A binder for the bacillithiol system redox-active protein YtxJ faced a surface of mixed chemistry. Hydrophobic side chains, which favor burial, lay among serines, histidines and charged groups, which need polar partners once water is displaced. All statements about binding here come from computed structures and outcomes, not from measurements.

Target sequence: MSDRVVRLTGLSALDEVIASSSERPVFVYKHSTVCPVSARAADQYHDFADDFADVDEDMDTDPSTPLFTQVMVIENRDLSNEIESRLGIRHESPQLLLLRDGKVTWHASHFSISGKSIKSALED

Starting minibinder: LVRELMSALRNTDDQTITYTLAFIILDAIEEMRAAAGGEEREEVEALLREFIRLANERLRKWDP

Predicted complex (target, then binder):
Amino acid sequence: MSDRVVRLTGLSALDEVIASSSERPVFVYKHSTVCPVSARAADQYHDFADDFADVDEDMDTDPSTPLFTQVMVIENRDLSNEIESRLGIRHESPQLLLLRDGKVTWHASHFSISGKSIKSALED
Amino acid sequence: LVRELMSALRNTDDQTITYTLAFIILDAIEEMRAAAGGEEREEVEALLREFIRLANERLRKWDP
């Protein structure tokens, strides 16, 4: 897993991440460990997050820098269900959500998760 | 050939076959995209979008 991606394991962490979306874009990635579709999606997402680390060493202080997070669907089922309940997007796995101002402004699942689609969503 | 594989993907009800077909089709379209130029590239991009929509529909039922 990329050093840029923060793993979420509890509801208080989810509250903080949603609140942070008012200050910067926030990605929430739902991952499962045994599905080859998730393996591909994880490579796409982690590679995208790592590219930010390689381009700008001051990224932690830049308020426009996205926050990249991940939840392990099987290991943290209650959290995964709460994400669906709180954000109103039907659960799929793998699934990537982009949050701004506490709302999902873009989401993708399965093969829709790619470096190209993530970049496009962020630039909108 | 790709469209025949997409028809098979639409009609299978087996999890392993669904995953296998989806990756075979994706790999084939990506090779077509790497080889395509000009107008052919837009046609291949449209095919990729069609495949992604089909795959998302067919894969959802096995999401963990």

In the starting model, the binder's second and third helices lay against the target's P36, V37 and F111, and its C-terminal tail reached the loop around the target's S93. Each mutant was compared with the baseline, the best design up to that point. Mutations always refer to the binder.

## Mutant 1: P64N

The binder's last residue, P64, rested against the target's S32, I74 and S93, and its backbone hydrogen-bonded to H91. With asparagine there, predicted binding was sharply reduced. The mutant had no reliable docked position, so contacts could not explain the loss.

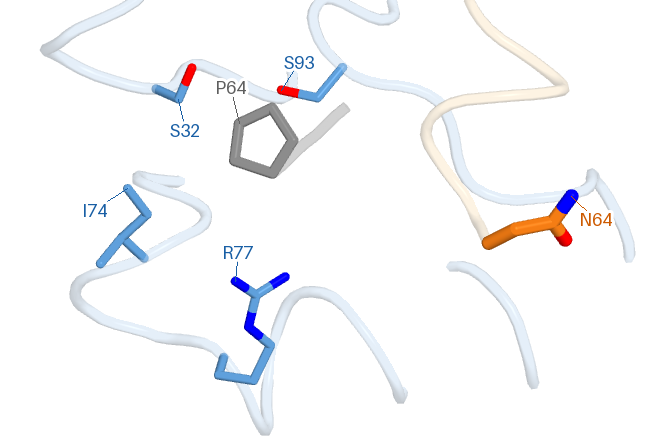
P64N laid onto the earlier design's pose, with the old side chain gray, the new one orange and the target's S32, I74, R77 and S93 blue. Each close-up shows one of several predicted models, with close polar atoms joined by dashes; the discussion ignores those that don't recur across predictions.

## Mutant 2: A22F

A22, in the second helix, touched the target's F111. Phenylalanine in its place was predicted to impair binding. The complex could not be modelled with confidence, although a large ring may have lacked room where a methyl group had fitted.

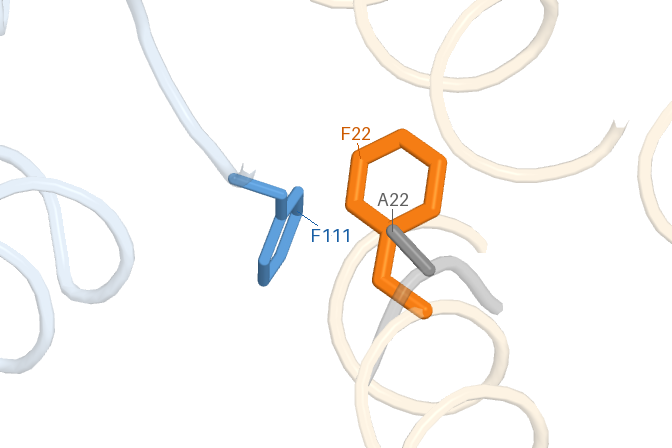
A22F beside the target's F111.

## Mutant 3: I52L

I52, in the third helix, packed against the target's F111 and S112. The leucine mutant outperformed the baseline in silico and replaced it. L52 touched only F111, and the binder's A55 lost contact with that ring. Moving the side-chain branch may have eased the fit, but the contacts did not account for the gain.

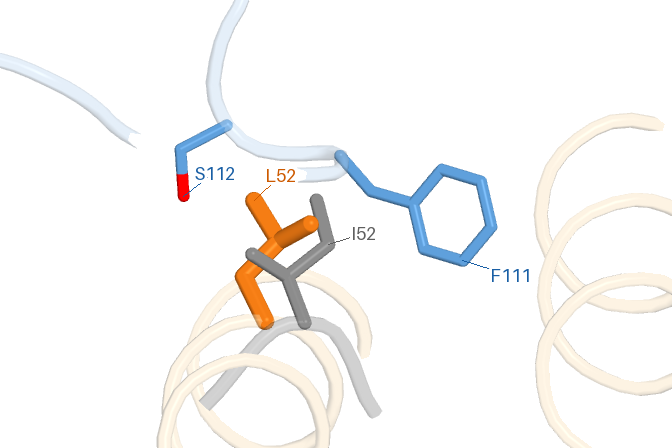
I52L with the target's F111 and S112.

## Mutant 4: N56H

One turn along, N56 formed hydrogen bonds to the target's H110 and S112. Histidine reduced predicted binding. It bonded to H110 and packed against it but lost S112, suggesting that the compact amide was better shaped to bridge these polar groups.

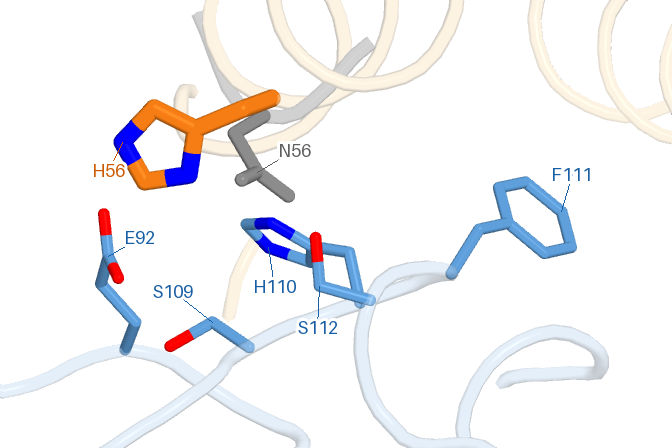
N56H near the target's H110, F111 and S112.

## Mutant 5: L59V

L59, also in the third helix, contacted the target's V37, H110 and F111. Shortening it to valine improved predicted binding, and L59V joined I52L in the baseline.

V59 kept H110 and F111 but no longer reached V37. The binder's A55 regained the target's F111, while its L26 and F51 lost that contact. N56 now packed against H110 and hydrogen-bonded to the F111 backbone instead. The smaller side chain probably let the helix settle differently on this loop.

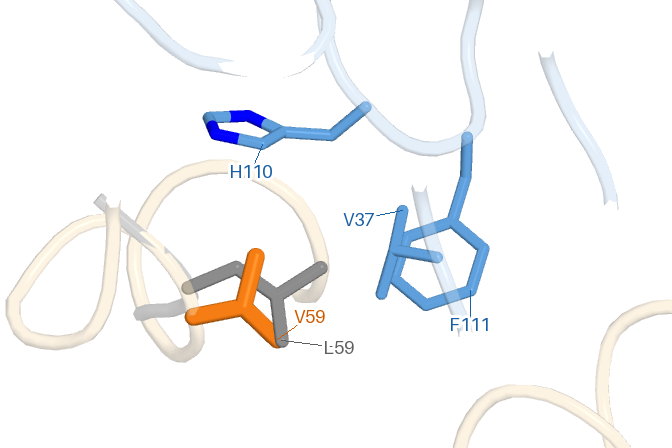
L59V among the target's V37, H110 and F111.

## Mutant 6: P64W

P64 now touched the target's V34 as well as S32, I74 and S93, and retained its backbone bond to H91. The tryptophan mutant underperformed by a wide margin in silico. W64 packed on V34 and I74, and its backbone bonded to R77 and H91, but it lost S32 and S93. The binder's D63 also stopped packing on S93, so the bulky indole seemed to dislodge the tail.

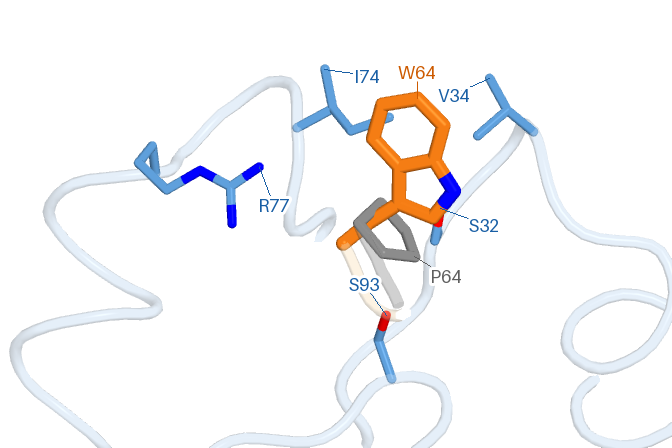
P64W with the target's S32, V34, I74, R77 and S93.

## Mutant 7: D63L

In the tail, D63 hydrogen-bonded to the target's H110 and the backbone of S93, and packed against both residues and the like-charged E92. Leucine was predicted to impair binding severely. It still touched S93 and H110 but could form neither hydrogen bond, and the binder's P64 lost S93. Those bonds were apparently worth more than relief from charge repulsion.

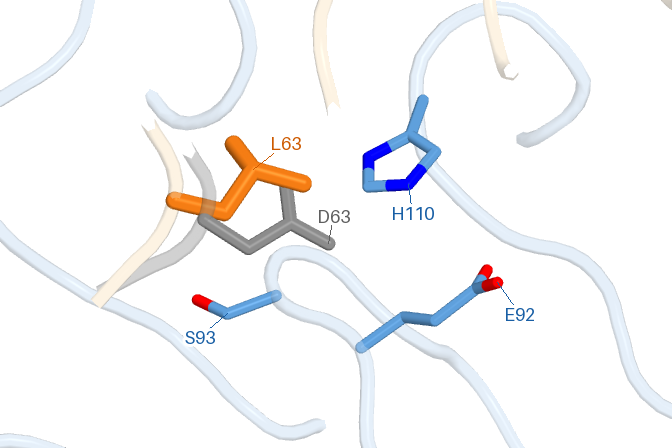
D63L facing the target's E92, S93 and H110.

## Mutant 8: Q15R

Q15, early in the second helix, had no persistent contact with the target. Arginine left predicted binding essentially unchanged and was not kept. It gained a hydrogen bond to the backbone of the target's V34, which perhaps only offset the cost of ordering a flexible, well-hydrated side chain.

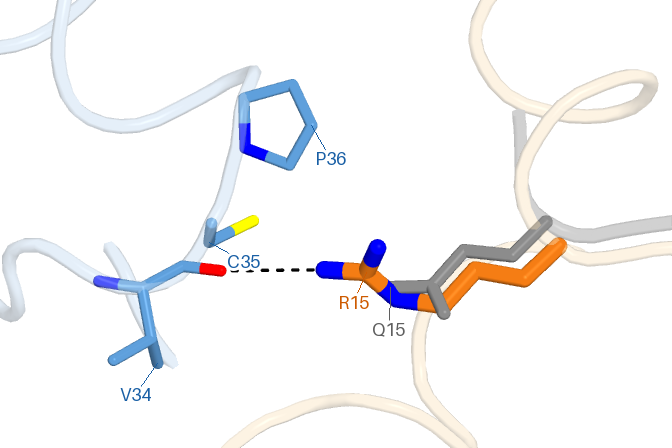
Q15R near the target's V34, C35 and P36.

## Mutant 9: D63R

This mutation reversed the charge of D63, which sat beside the target's E92 while bonding to S93 and H110. Predicted binding was greatly reduced. R63 formed no salt bridge with E92 and only grazed H91, and the binder's P64 lost the target's I74. Together with D63L, this suggested that the position needed a short hydrogen-bond acceptor.

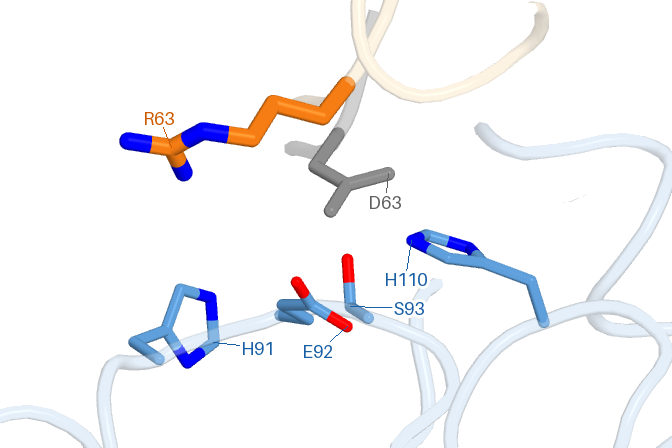
D63R with the target's H91, E92, S93 and H110.

## Mutant 10: P64N

Asparagine again replaced P64, now in a binder carrying I52L and L59V, where the proline touched the target's S32, V34, I74 and S93 and its backbone bonded to H91. Predicted binding improved, and the mutant became the baseline.

N64 hydrogen-bonded to S32 and packed against S32 and I74, while its backbone bonded to R77 and S93 instead of H91. A small polar residue plausibly suited these partners. The contrast with mutant 1 suggested that the benefit depended on how the third helix presented the tail.

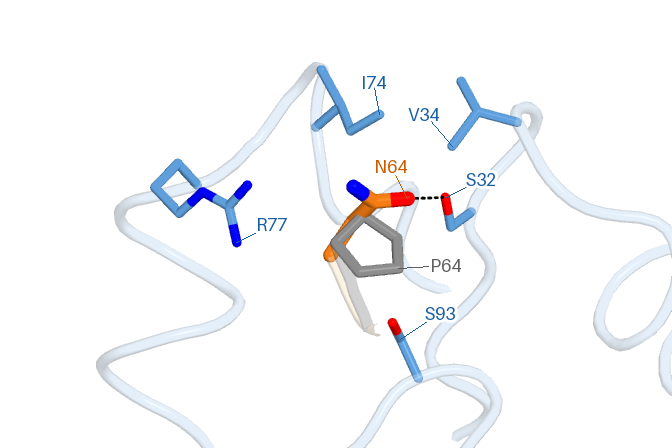
P64N with the target's S32, V34, I74, R77 and S93.

## Mutant 11: R58Q

R58 lay in the third helix without a lasting target contact. The glutamine mutant performed about as well as the baseline in silico and was set aside. Q58 also made no regular contact, so this charge seemed unimportant to the interface.

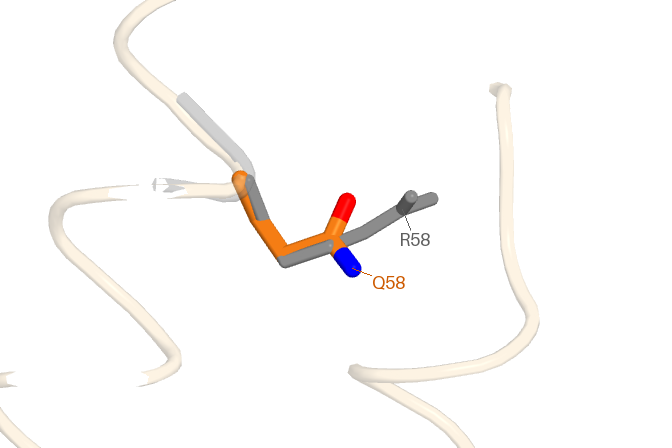
R58Q, with no target residue close enough to draw.

## Mutant 12: R60F

R60, late in the third helix, formed a salt bridge with the target's E92 and packed against H110 and the like-charged R90. With phenylalanine, predicted binding was reduced. The ring touched R90, E92 and H110. Elsewhere, the binder's F23 gained the target's V37, and its N64 backbone bonded to H91. These additions apparently did not repay the lost salt bridge.

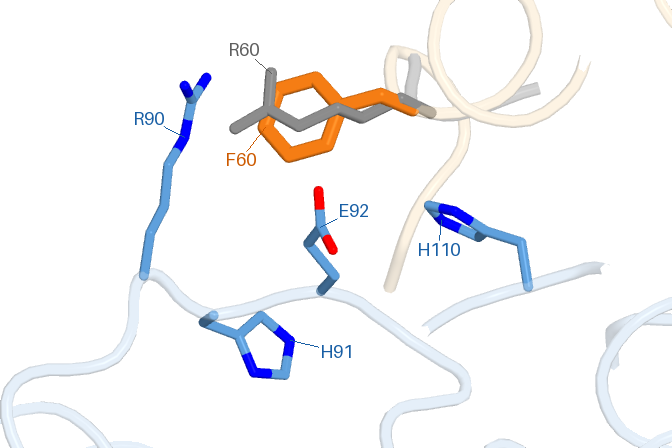
R60F among the target's R90, H91, E92 and H110.

## Mutant 13: I24T/R33L/L52I

In the second helix, I24 made no sustained target contact, while R33 pressed against the target's similarly charged K116. L52, in the third helix, touched F111. The triple mutant was predicted to improve binding, and all three mutations were carried forward.

Neither T24 nor L33 engaged the target steadily. The restored I52 touched F111 and S112, and the binder's L26 regained F111. Relief of repulsion and better packing were both plausible causes, but no mutation could be credited alone, especially as leucine had earlier been favored at position 52.

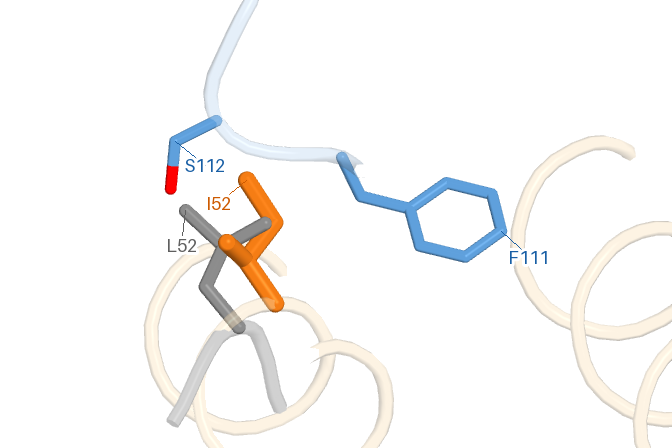
L52I, one of the three mutations, with the target's F111 and S112.

## Mutant 14: L48K

L48, in the third helix, had no consistent partner on the target. Lysine made no appreciable difference to predicted binding and was not adopted. It too stayed clear of the target, which probably explained the tolerance of a new charge.

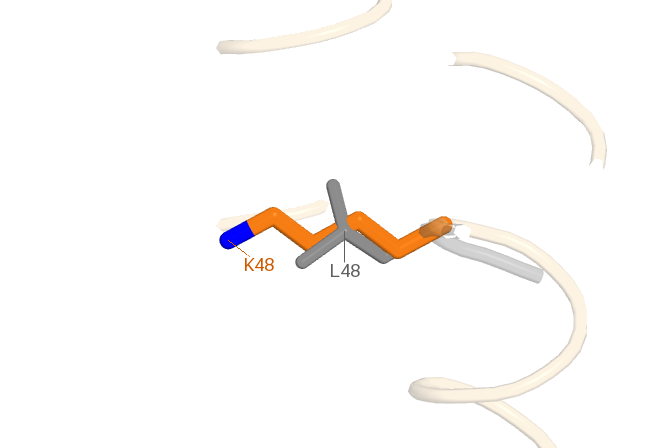
L48K, with no target residue near enough to show.

## Mutant 15: A35R

A35, late in the second helix, did not regularly touch the target. Predicted binding was about the same with arginine, so the baseline stood. R35 found no stable partner. The binder's E45 lost its salt bridge to the target's K116, hinting that this pair contributed little.

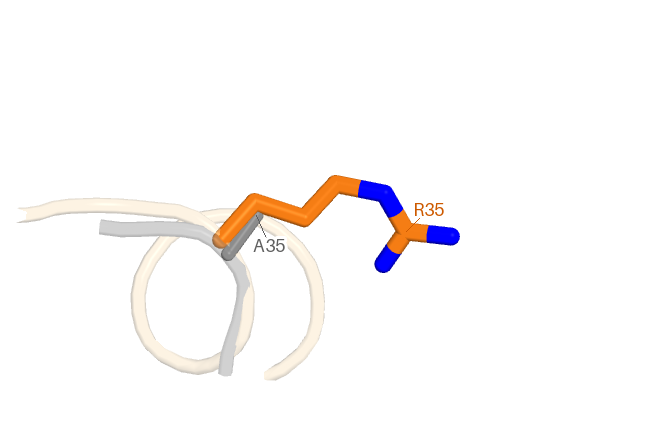
A35R, with no target residue within drawing range.

## Mutant 16: D14E/E43R/V44L

D14 lay in a loop, and E43 and V44 in the third helix, all without steady target contacts. The combination left predicted binding effectively unchanged and was not retained. The new side chains likewise remained outside the interface.

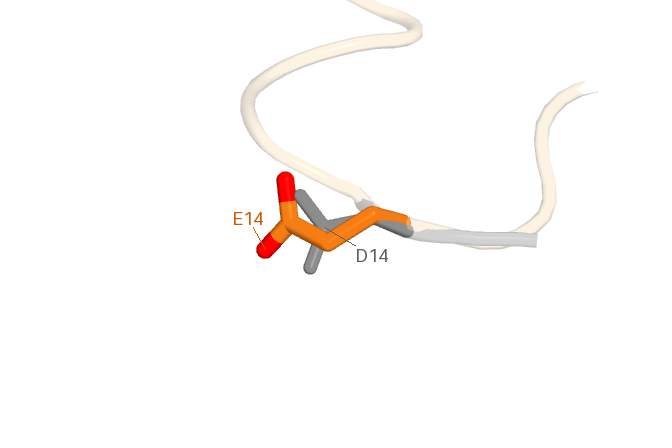
D14E, one of the three mutations, with no target residue close enough to appear.

## What the predictions favored

The best design was mutant 13, which differed from the start by I24T/R33L/L59V/P64N and far outperformed it in silico, with a confidently modelled interface.

Final sequence: LVRELMSALRNTDDQTITYTLAFTILDAIEEMLAAAGGEEREEVEALLREFIRLANERVRKWDN

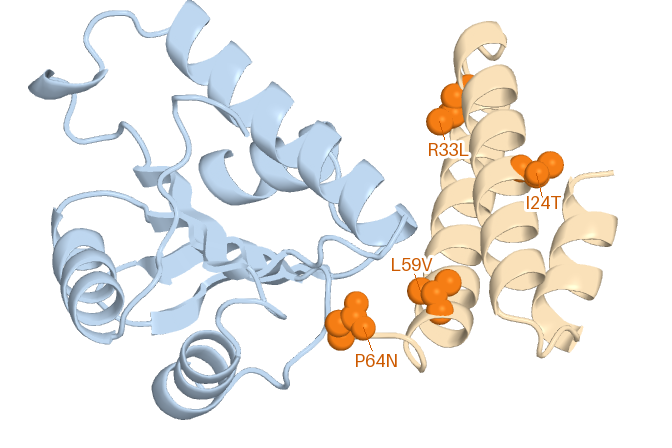
The final complex, with the target pale blue, the binder pale orange and the side chains that differ from the start as orange spheres.

The predictions favored a hydrophobic cradle for the target's F111, formed by the binder's A22, F23, L26, I52, A55 and V59, with Y19 and F23 covering the target's P36 and V37. Alanine was preferred to phenylalanine at position 22 and valine to leucine at 59, while the choice between isoleucine and leucine at 52 remained unsettled.

Beside this patch, they favored closely matched polar groups on the binder: an amide at 56 for the target's S112 and F111 backbone, a positive charge at 60 for E92, and aspartate at 63 for H110 and the S93 backbone. Asparagine at 64 suited the target's S32, but was favored only after the third helix had changed. The main things to avoid were bulky rings at 22 and 64, and replacements that sacrificed the hydrogen bonds or salt bridge at 56, 60 and 63.